Nanobody substitutions against C. elegans dynein light chain 2

The target is probable cytoplasmic dynein light chain 2 from Caenorhabditis elegans. Its binding site is a mostly helical surface, with contributions from loops and strands, that mixes nonpolar and charged side chains. The binder is a 118-residue nanobody.

Target sequence: MSEEKIEVKETDMEDPQRDMVISVVREAQRLYNIDKDVAAFVKEELDKKFGATWHVICGKCFGSRVSYEMGHFILLKCNKVNVMIYKCGY

Starting nanobody: EVQLVESGGGLVQPGGSLTLSCAASGFTGTFAYMAWYRQAPGKKRELVAGVLRSGSPEYMDSVKGRFTISRDNAKNSVYLQMNSLRAEDTAVYYCAAVGASDRIDYYWGQGTLVTVSS

This is the structural model for those sequences.
């Protein structure tokens, strides 16, 4: 089984929620090579499981400024790609 | 009320095997994620292995090839087969689960002690 290294850069999630989200990201990266498709998979899975609305940004380099529900933010680094995930809105 | 109850801990010699079990009660549906964590004295609690509802597993590096996580979705149960145990595996092992509902819920068990010693 290929185990790509995932580093947690920043989060306010609790351990089980954080680790669940990391598992979903790892699954997405096994299935897709394109950043847009990885982001879509993760967003759709989280919306399905925890209700709308989740947002996912994947890319090698980006700036960001977002608002989010407390306890629902995580920034991951997967190799050279950053994956930012947060919940905000309906 | 959701409860997670661990079992299977105990004293074992290095190189031995143990199977941990965690049974859930009071949860309607199937957990999105179930996992085993451990905490050794003086150390932070760390993820040992986790498994999504799909059965997709993940492992911390030091246990790969030695531990196997599996789950029974119908019973909301998760298992950890621990082989080739080492002294460094000594810890209290905790079951955790993340709910699959419109709300983000997570749950912890009380823990089961695993001691690996001669």
């Amino acid at each position: 089984m290929s185990e790509e290294k995932i580093e947690v850069k920043e989060t306010d999630m609790e351990d089980p929620q954080r680790d669940m989200v990391i598992s979903v990201v790892r699954e997405a990266q096994r299935l897709y090579n394109i950043d847009k498709d990885v982001a879509a998979f993760v967003k759709e899975e989280l919306d399905k499981k925890f209700g709308a609305t989740w947002h996912v940004i994947c890319g090698k380099c980006f700036g960001s400024r977002v608002s989010y529900e407390m306890g629902h933010f995580i920034l991951l680094k997967c190799n050279k790609v950053n994956v930012m995930i947060y919940k905000c809105g309906y | 009320e959701v409860q997670l109850v661990e079992s299977g801990g105990g004293l074992v010699q290095p190189g031995g095997s143990l199977t941990l079990s965690c049974a859930a009660s009071g949860f309607t549906g199937t957990f999105a994620y179930m996992a085993w964590y451990r905490q050794a004295p003086g150390k932070k609690r760390e993820l040992v292995a986790g498994v999504l509802r799909s059965g997709s597993p993940e492992y911390m590096d030091s246990v790969k090839g030695r531990f196997t996580i599996s789950r029974d979705n119908a019973k909301n149960s998760v298992y950890l087969q621990m082989n080739s145990l080492r002294a460094e595996d000594t810890a209290v092992y905790y079951c955790a689960a993340v709910g699959a509902s419109d709300r983000i819920d997570y749950y912890w068990g009380q823990g089961t002690l695993v001691t690996v010693s001669s």

Numbering runs sequentially along each chain and follows no antibody scheme. All structures and binding outcomes here are computed, and none has experimental support.

At the start, the binder's CDR3 rests against target Pro16, Met20 and Phe50, and CDR1 meets target Asp19 and Met20. CDR2 follows the target helix from Ser23 to Arg30, while framework residues reach target Asp15 and Asp19. Each design modifies the working design, meaning the best so far.

1. L52M, E58N and S101Q bring a decline in predicted affinity from the starting nanobody. In CDR2, Met52 trades contact with target Val24 for Met20, and Asn58 keeps a hydrogen bond to target Ser23 but loses the salt bridge to Arg26. In CDR3, Gln101 retains the backbone hydrogen bond to target Lys49. No single substitution can be blamed, and none is kept.

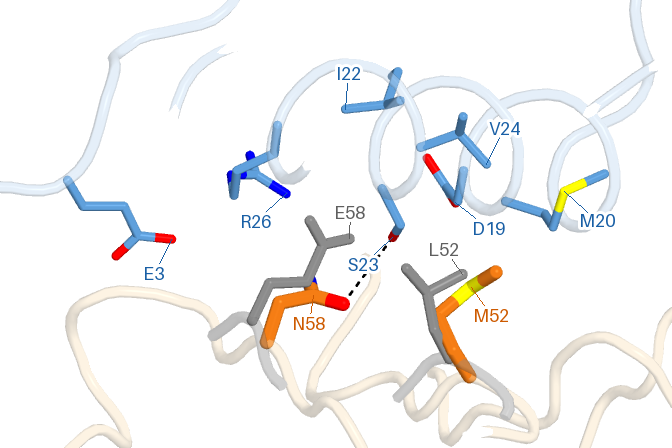
L52M and E58N near target Met20, Ser23, Val24 and Arg26, with old side chains gray, new ones orange and target residues blue. Throughout, dashed lines are the polar contacts of just the one model drawn; a bond that most other predictions lack is treated as absent in the text.

2. P57A is predicted to strengthen binding slightly. Pro57 in CDR2 has no steady target contact, and alanine only grazes target Arg30. Binder Ser54 gains a hydrogen bond to target Glu27, while binder Glu58 loses its bond to target Ser23. Removing the rigid proline may let the loop settle differently. This becomes the working design.

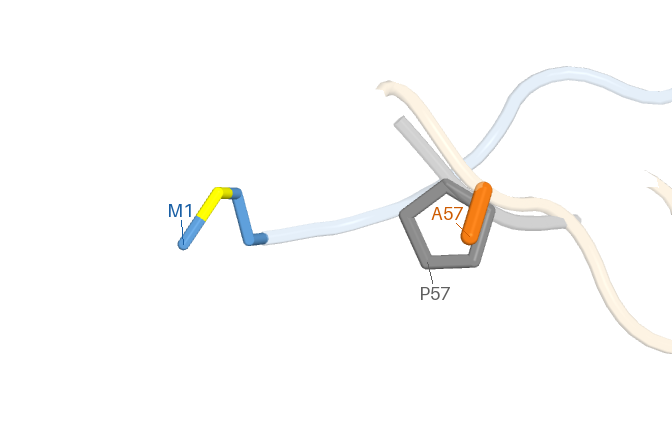
P57A with target Met1.

3. The thing to know about L52H, V98F and G99Y is that together they greatly weaken the modelled interaction. Beforehand, binder Leu52 lies against target Ser23, Val24 and Glu27. In CDR3, Val98 sits among target Pro16, Met20 and Phe50, and Gly99 brushes that phenylalanine. The variant cannot be placed reliably, so crowding by the larger rings is only a guess. All three are discarded.

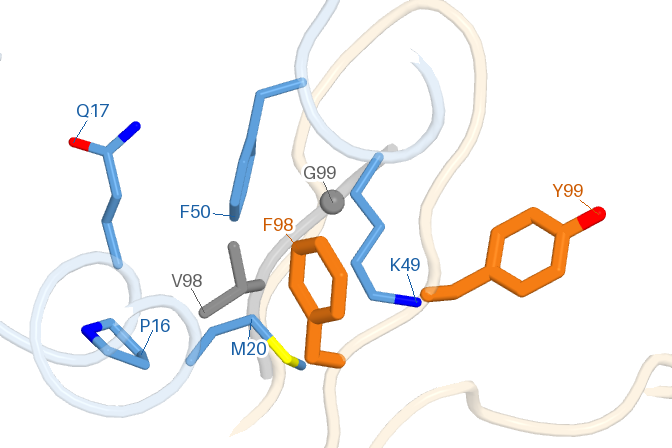
V98F and G99Y with target Pro16, Met20, Lys49 and Phe50.

4. Y106T makes no real departure from the working design in predicted affinity. Like tyrosine, threonine at this CDR3 position contacts target Pro16, and it adds hydrogen bonds to target Glu14 and Gln17. Such bonds may earn little because they replace bonds to water. Tyr106 stays.

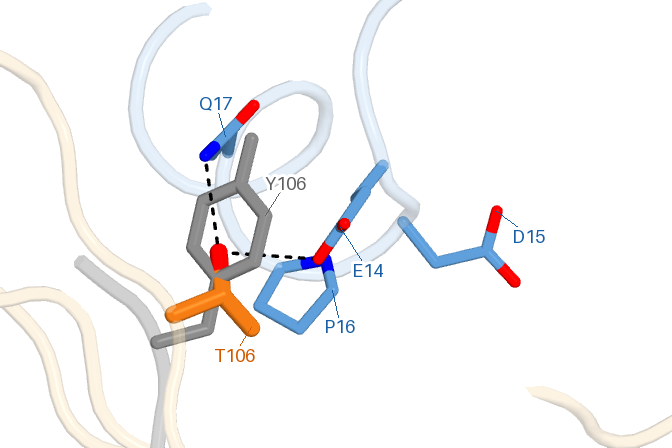
Y106T with target Glu14, Pro16 and Gln17.

5. S54D, S101L and Y106S are predicted to leave binding about the same. Binder Asp54 puts a negative charge beside target Glu27, where serine made a hydrogen bond. Binder Leu101 loses the backbone bond to target Lys49, while binder Ser106 bonds to target Glu14 and Gln17. Gains and losses may cancel, and the set is dropped.

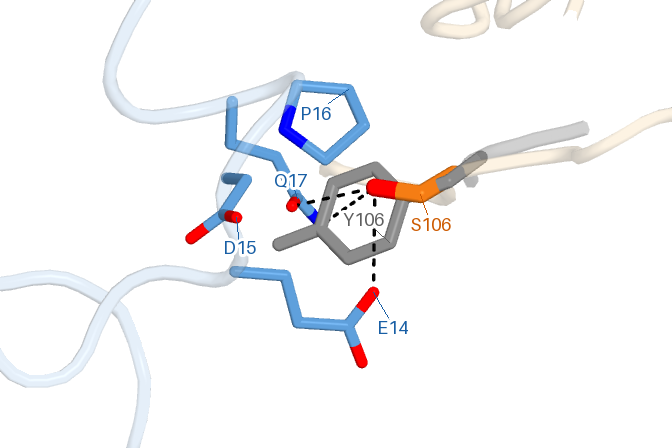
Y106S with target Glu14, Pro16 and Gln17.

6. What matters about I104M is that it strengthens the predicted interaction. Ile104 in CDR3 touches target Gln17, Phe50 and Trp54. Methionine keeps these contacts, reaches target Met13 and His72, and adds a backbone hydrogen bond to Gln17. The backbone of binder Asp102 also bonds to target His72 and Lys87, although binder Ser101 loses its bond to target Lys49. The longer, unbranched side chain probably fits this largely nonpolar pocket better. Met104 is carried forward.

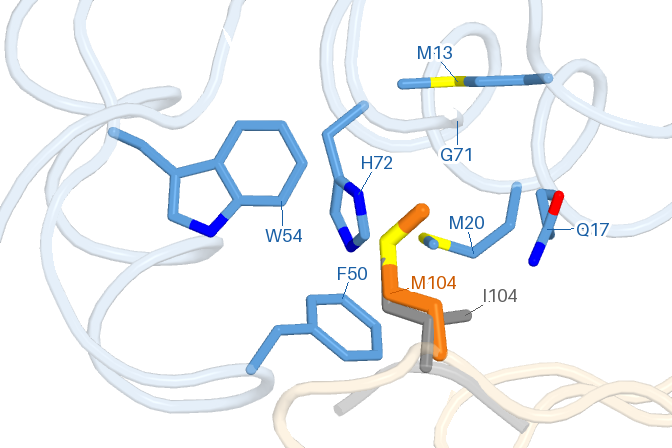
I104M with target Met13, Gln17, Phe50, Trp54 and His72.

7. For S101G, predicted affinity stays level with the working design. Binder Ser101 now only skims target Lys49 and Phe50, and glycine restores the backbone bond to Lys49. Elsewhere, binder Glu58 loses its salt bridge to target Arg26. The serine side chain appears dispensable, but the substitution is not adopted.

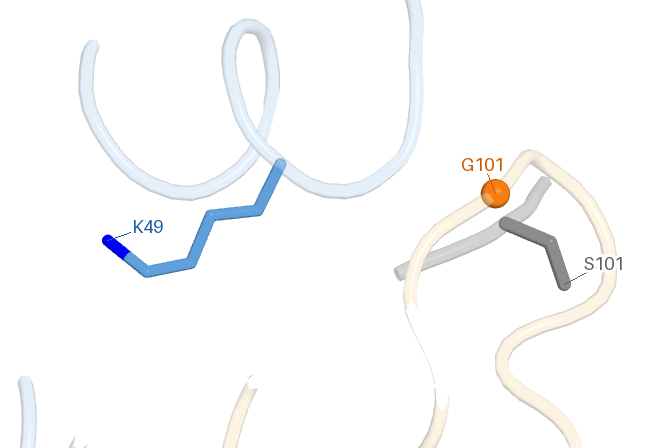
S101G with target Lys49.

8. Y33A is predicted to weaken binding sharply. Tyr33 in CDR1 covers target Asp19 and Met20, whereas alanine reaches only Met20. CDR2 is affected too: Leu52 loses target Val24 and Glu27, and Ser54 loses its bond to that glutamate. The ring's bulk may both fill the interface and support the neighboring loop. Tyr33 stays.

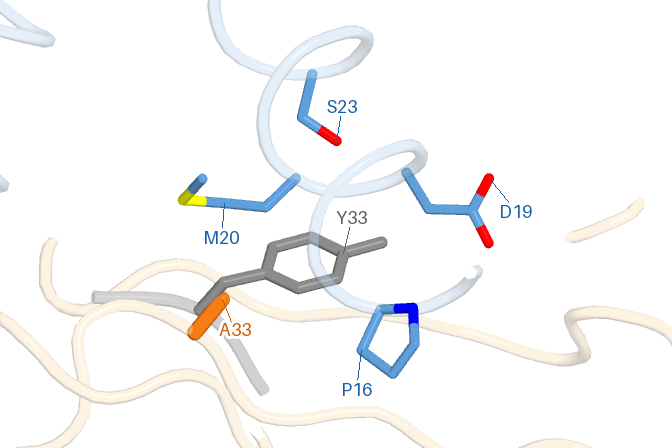
Y33A with target Asp19, Met20 and Ser23.

9. Taken together, G99A, D102E and R103N slightly strengthen the modelled interaction. These CDR3 residues behave as before: Ala99 brushes target Phe50, the Glu102 backbone bonds to target His72 and Lys87, and Asn103 grazes target Gln17 and His72. Binder Ala32 gains contact with target Lys49, but the contacts do not clearly explain the improvement. All three enter the working design.

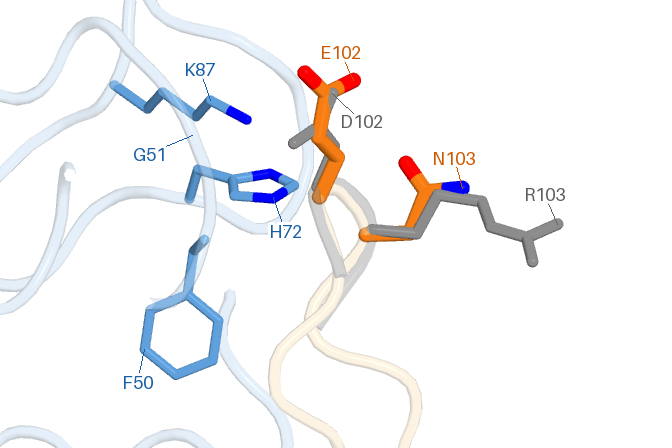
D102E and R103N with target Phe50, His72 and Lys87.

10. Y33H shows no clear shift in predicted affinity from the working design. Histidine loses contact with target Asp19, but stays against Met20 and forms a hydrogen bond to Ser23. Set beside the alanine result, this suggests that having a ring matters more than touching target Asp19. Tyrosine is retained.

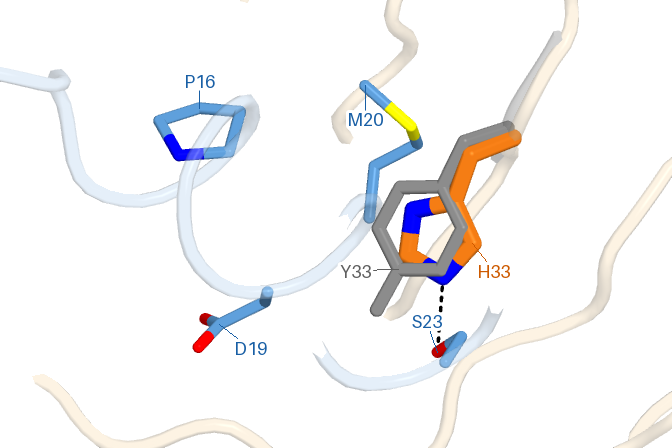
Y33H with target Asp19, Met20 and Ser23.

11. N103Q is predicted to leave binding essentially unchanged. Either amide makes only glancing contact with target Gln17 and His72, so the extra length seems to offer little. The binder keeps Asn103.

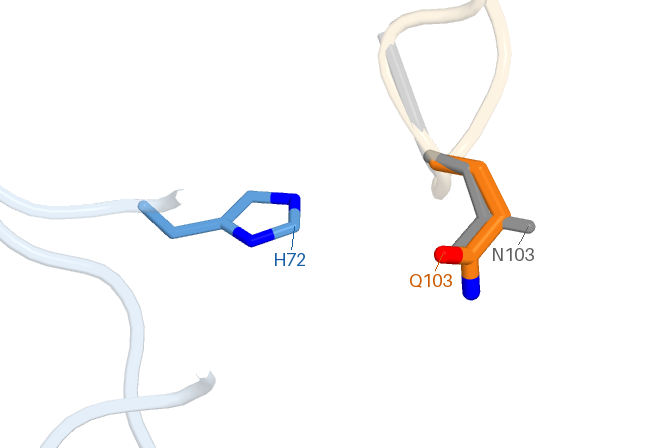
N103Q with target His72.

12. The point about Y106A is that it leaves the modelled interaction much as it was. Alanine gives up the tyrosine's contacts with target Glu14 and Gln17 but still touches Pro16, as threonine and serine do. The ring therefore looks unnecessary here. The working design stands.

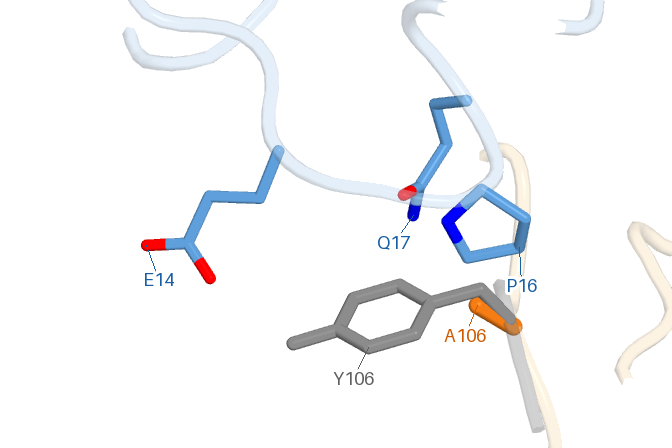
Y106A with target Glu14, Pro16 and Gln17.

13. With E58D, expected affinity roughly matches the working design. Binder Glu58 forms salt bridges with target Arg26 and Arg30. The shorter aspartate keeps only the Arg30 bridge, gains a hydrogen bond to target Ser23 and sits near the like charge of target Glu3. These changes may balance, and Glu58 stays.

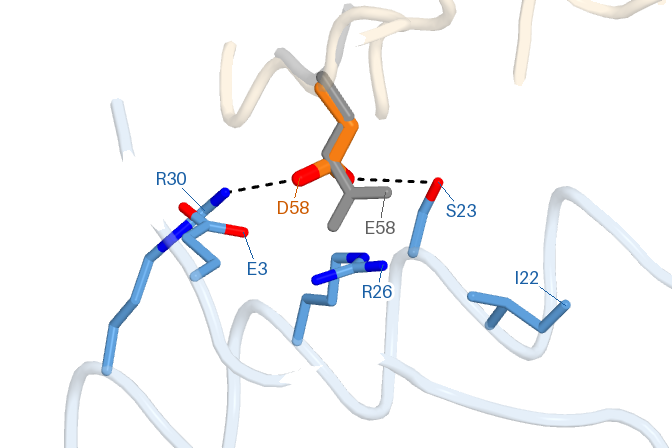
E58D with target Glu3, Ser23, Arg26 and Arg30.

14. E58L is computed to leave binding about the same. Leucine forfeits the salt bridges and only lightly touches target Glu3, Ile22, Ser23, Arg26 and Arg30. The charge pairs thus seem to add little net benefit, perhaps because forming them costs hydration. Leucine is not adopted.

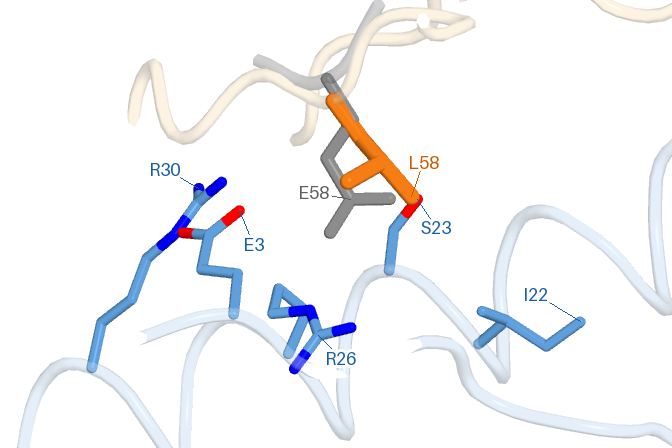
E58L with target Ile22, Ser23, Arg26 and Arg30.

15. The combined effect of S56R, A57Q and V98I is to weaken the predicted interaction. Binder Arg56 gains a salt bridge to target Glu3, but replaces a hydrogen bond to target Arg30 with a close approach of positive charges. Binder Gln57 loses alanine's light touch on that arginine. Binder Ile98 keeps valine's contacts and adds target Gln17. Repulsion or crowding could be responsible, though neither is isolated. The set is discarded.

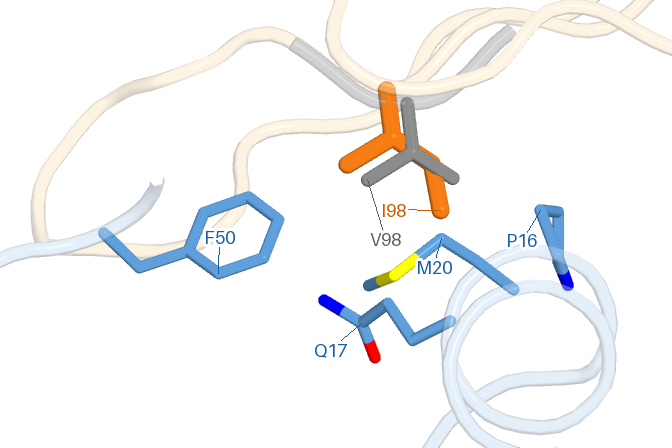
V98I with target Pro16, Gln17, Met20 and Phe50.

16. A99G produces no real departure from the working design's predicted affinity. Both residues just brush target Phe50. The reversal also removes binder Ala32's contact with target Lys49, suggesting that neither this contact nor the methyl group is essential to the gain in design 9. Ala99 stays.

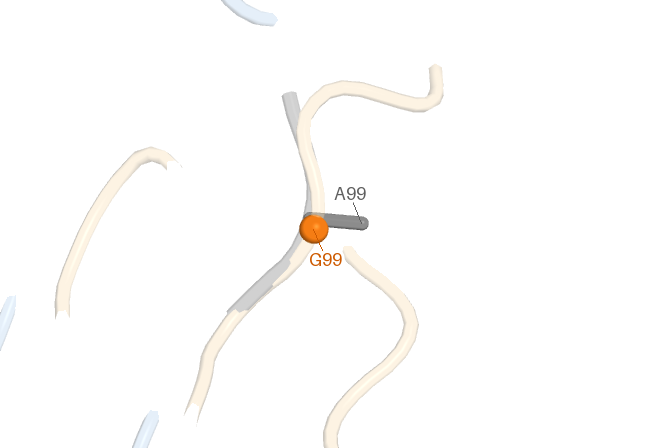
A99G, with no target residue close enough to be drawn.

17. E102G is predicted to leave binding largely unchanged. Glycine keeps the backbone hydrogen bond to target Lys87 and loses the one to His72. This position bonds through its main chain, which may explain why the side chain is expendable. The binder keeps Glu102.

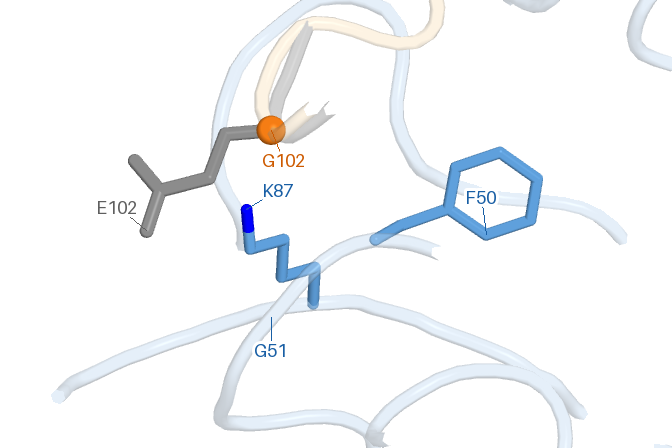
E102G with target Phe50, Gly51 and Lys87.

The best overall is design 9, which carries P57A, G99A, D102E, R103N and I104M. It is predicted to bind far better than the starting nanobody, and its interface is modelled with confidence.

Final nanobody: EVQLVESGGGLVQPGGSLTLSCAASGFTGTFAYMAWYRQAPGKKRELVAGVLRSGSAEYMDSVKGRFTISRDNAKNSVYLQMNSLRAEDTAVYYCAAVAASENMDYYWGQGTLVTVSS

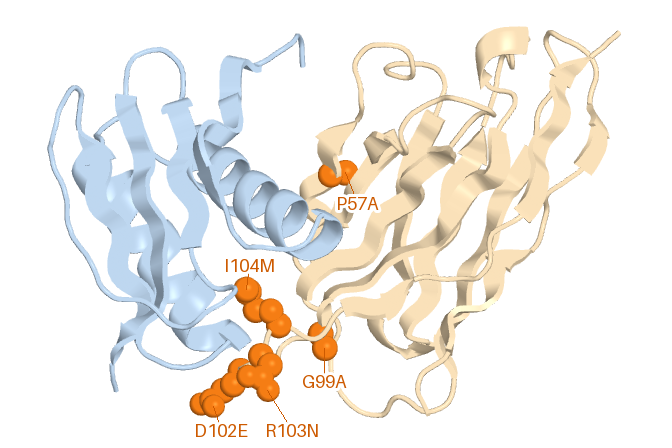
The final complex, with the target pale blue, the binder pale orange and side chains that differ from the start as orange spheres.

The predictions favor a binder that covers the target's nonpolar patch closely. The clearest preference is for a long, flexible methionine at binder position 104, reaching target Met13, Phe50, Trp54 and His72. Binder position 33 favors a ring, tyrosine or histidine, against target Met20, and position 57 slightly prefers alanine to proline. Binder Val98 and Leu52 supply further nonpolar contact, though they are varied only alongside other positions.

Binder positions 58, 101, 102, 103 and 106 tolerate the single substitutions tried, and extra hydrogen bonds at 106 bring no predicted gain. The predictions argue against shrinking binder Tyr33 to alanine. With less certainty about the individual causes, they also disfavor combinations that enlarge binder Val98, replace binder Leu52 or put a positive charge beside target Arg30.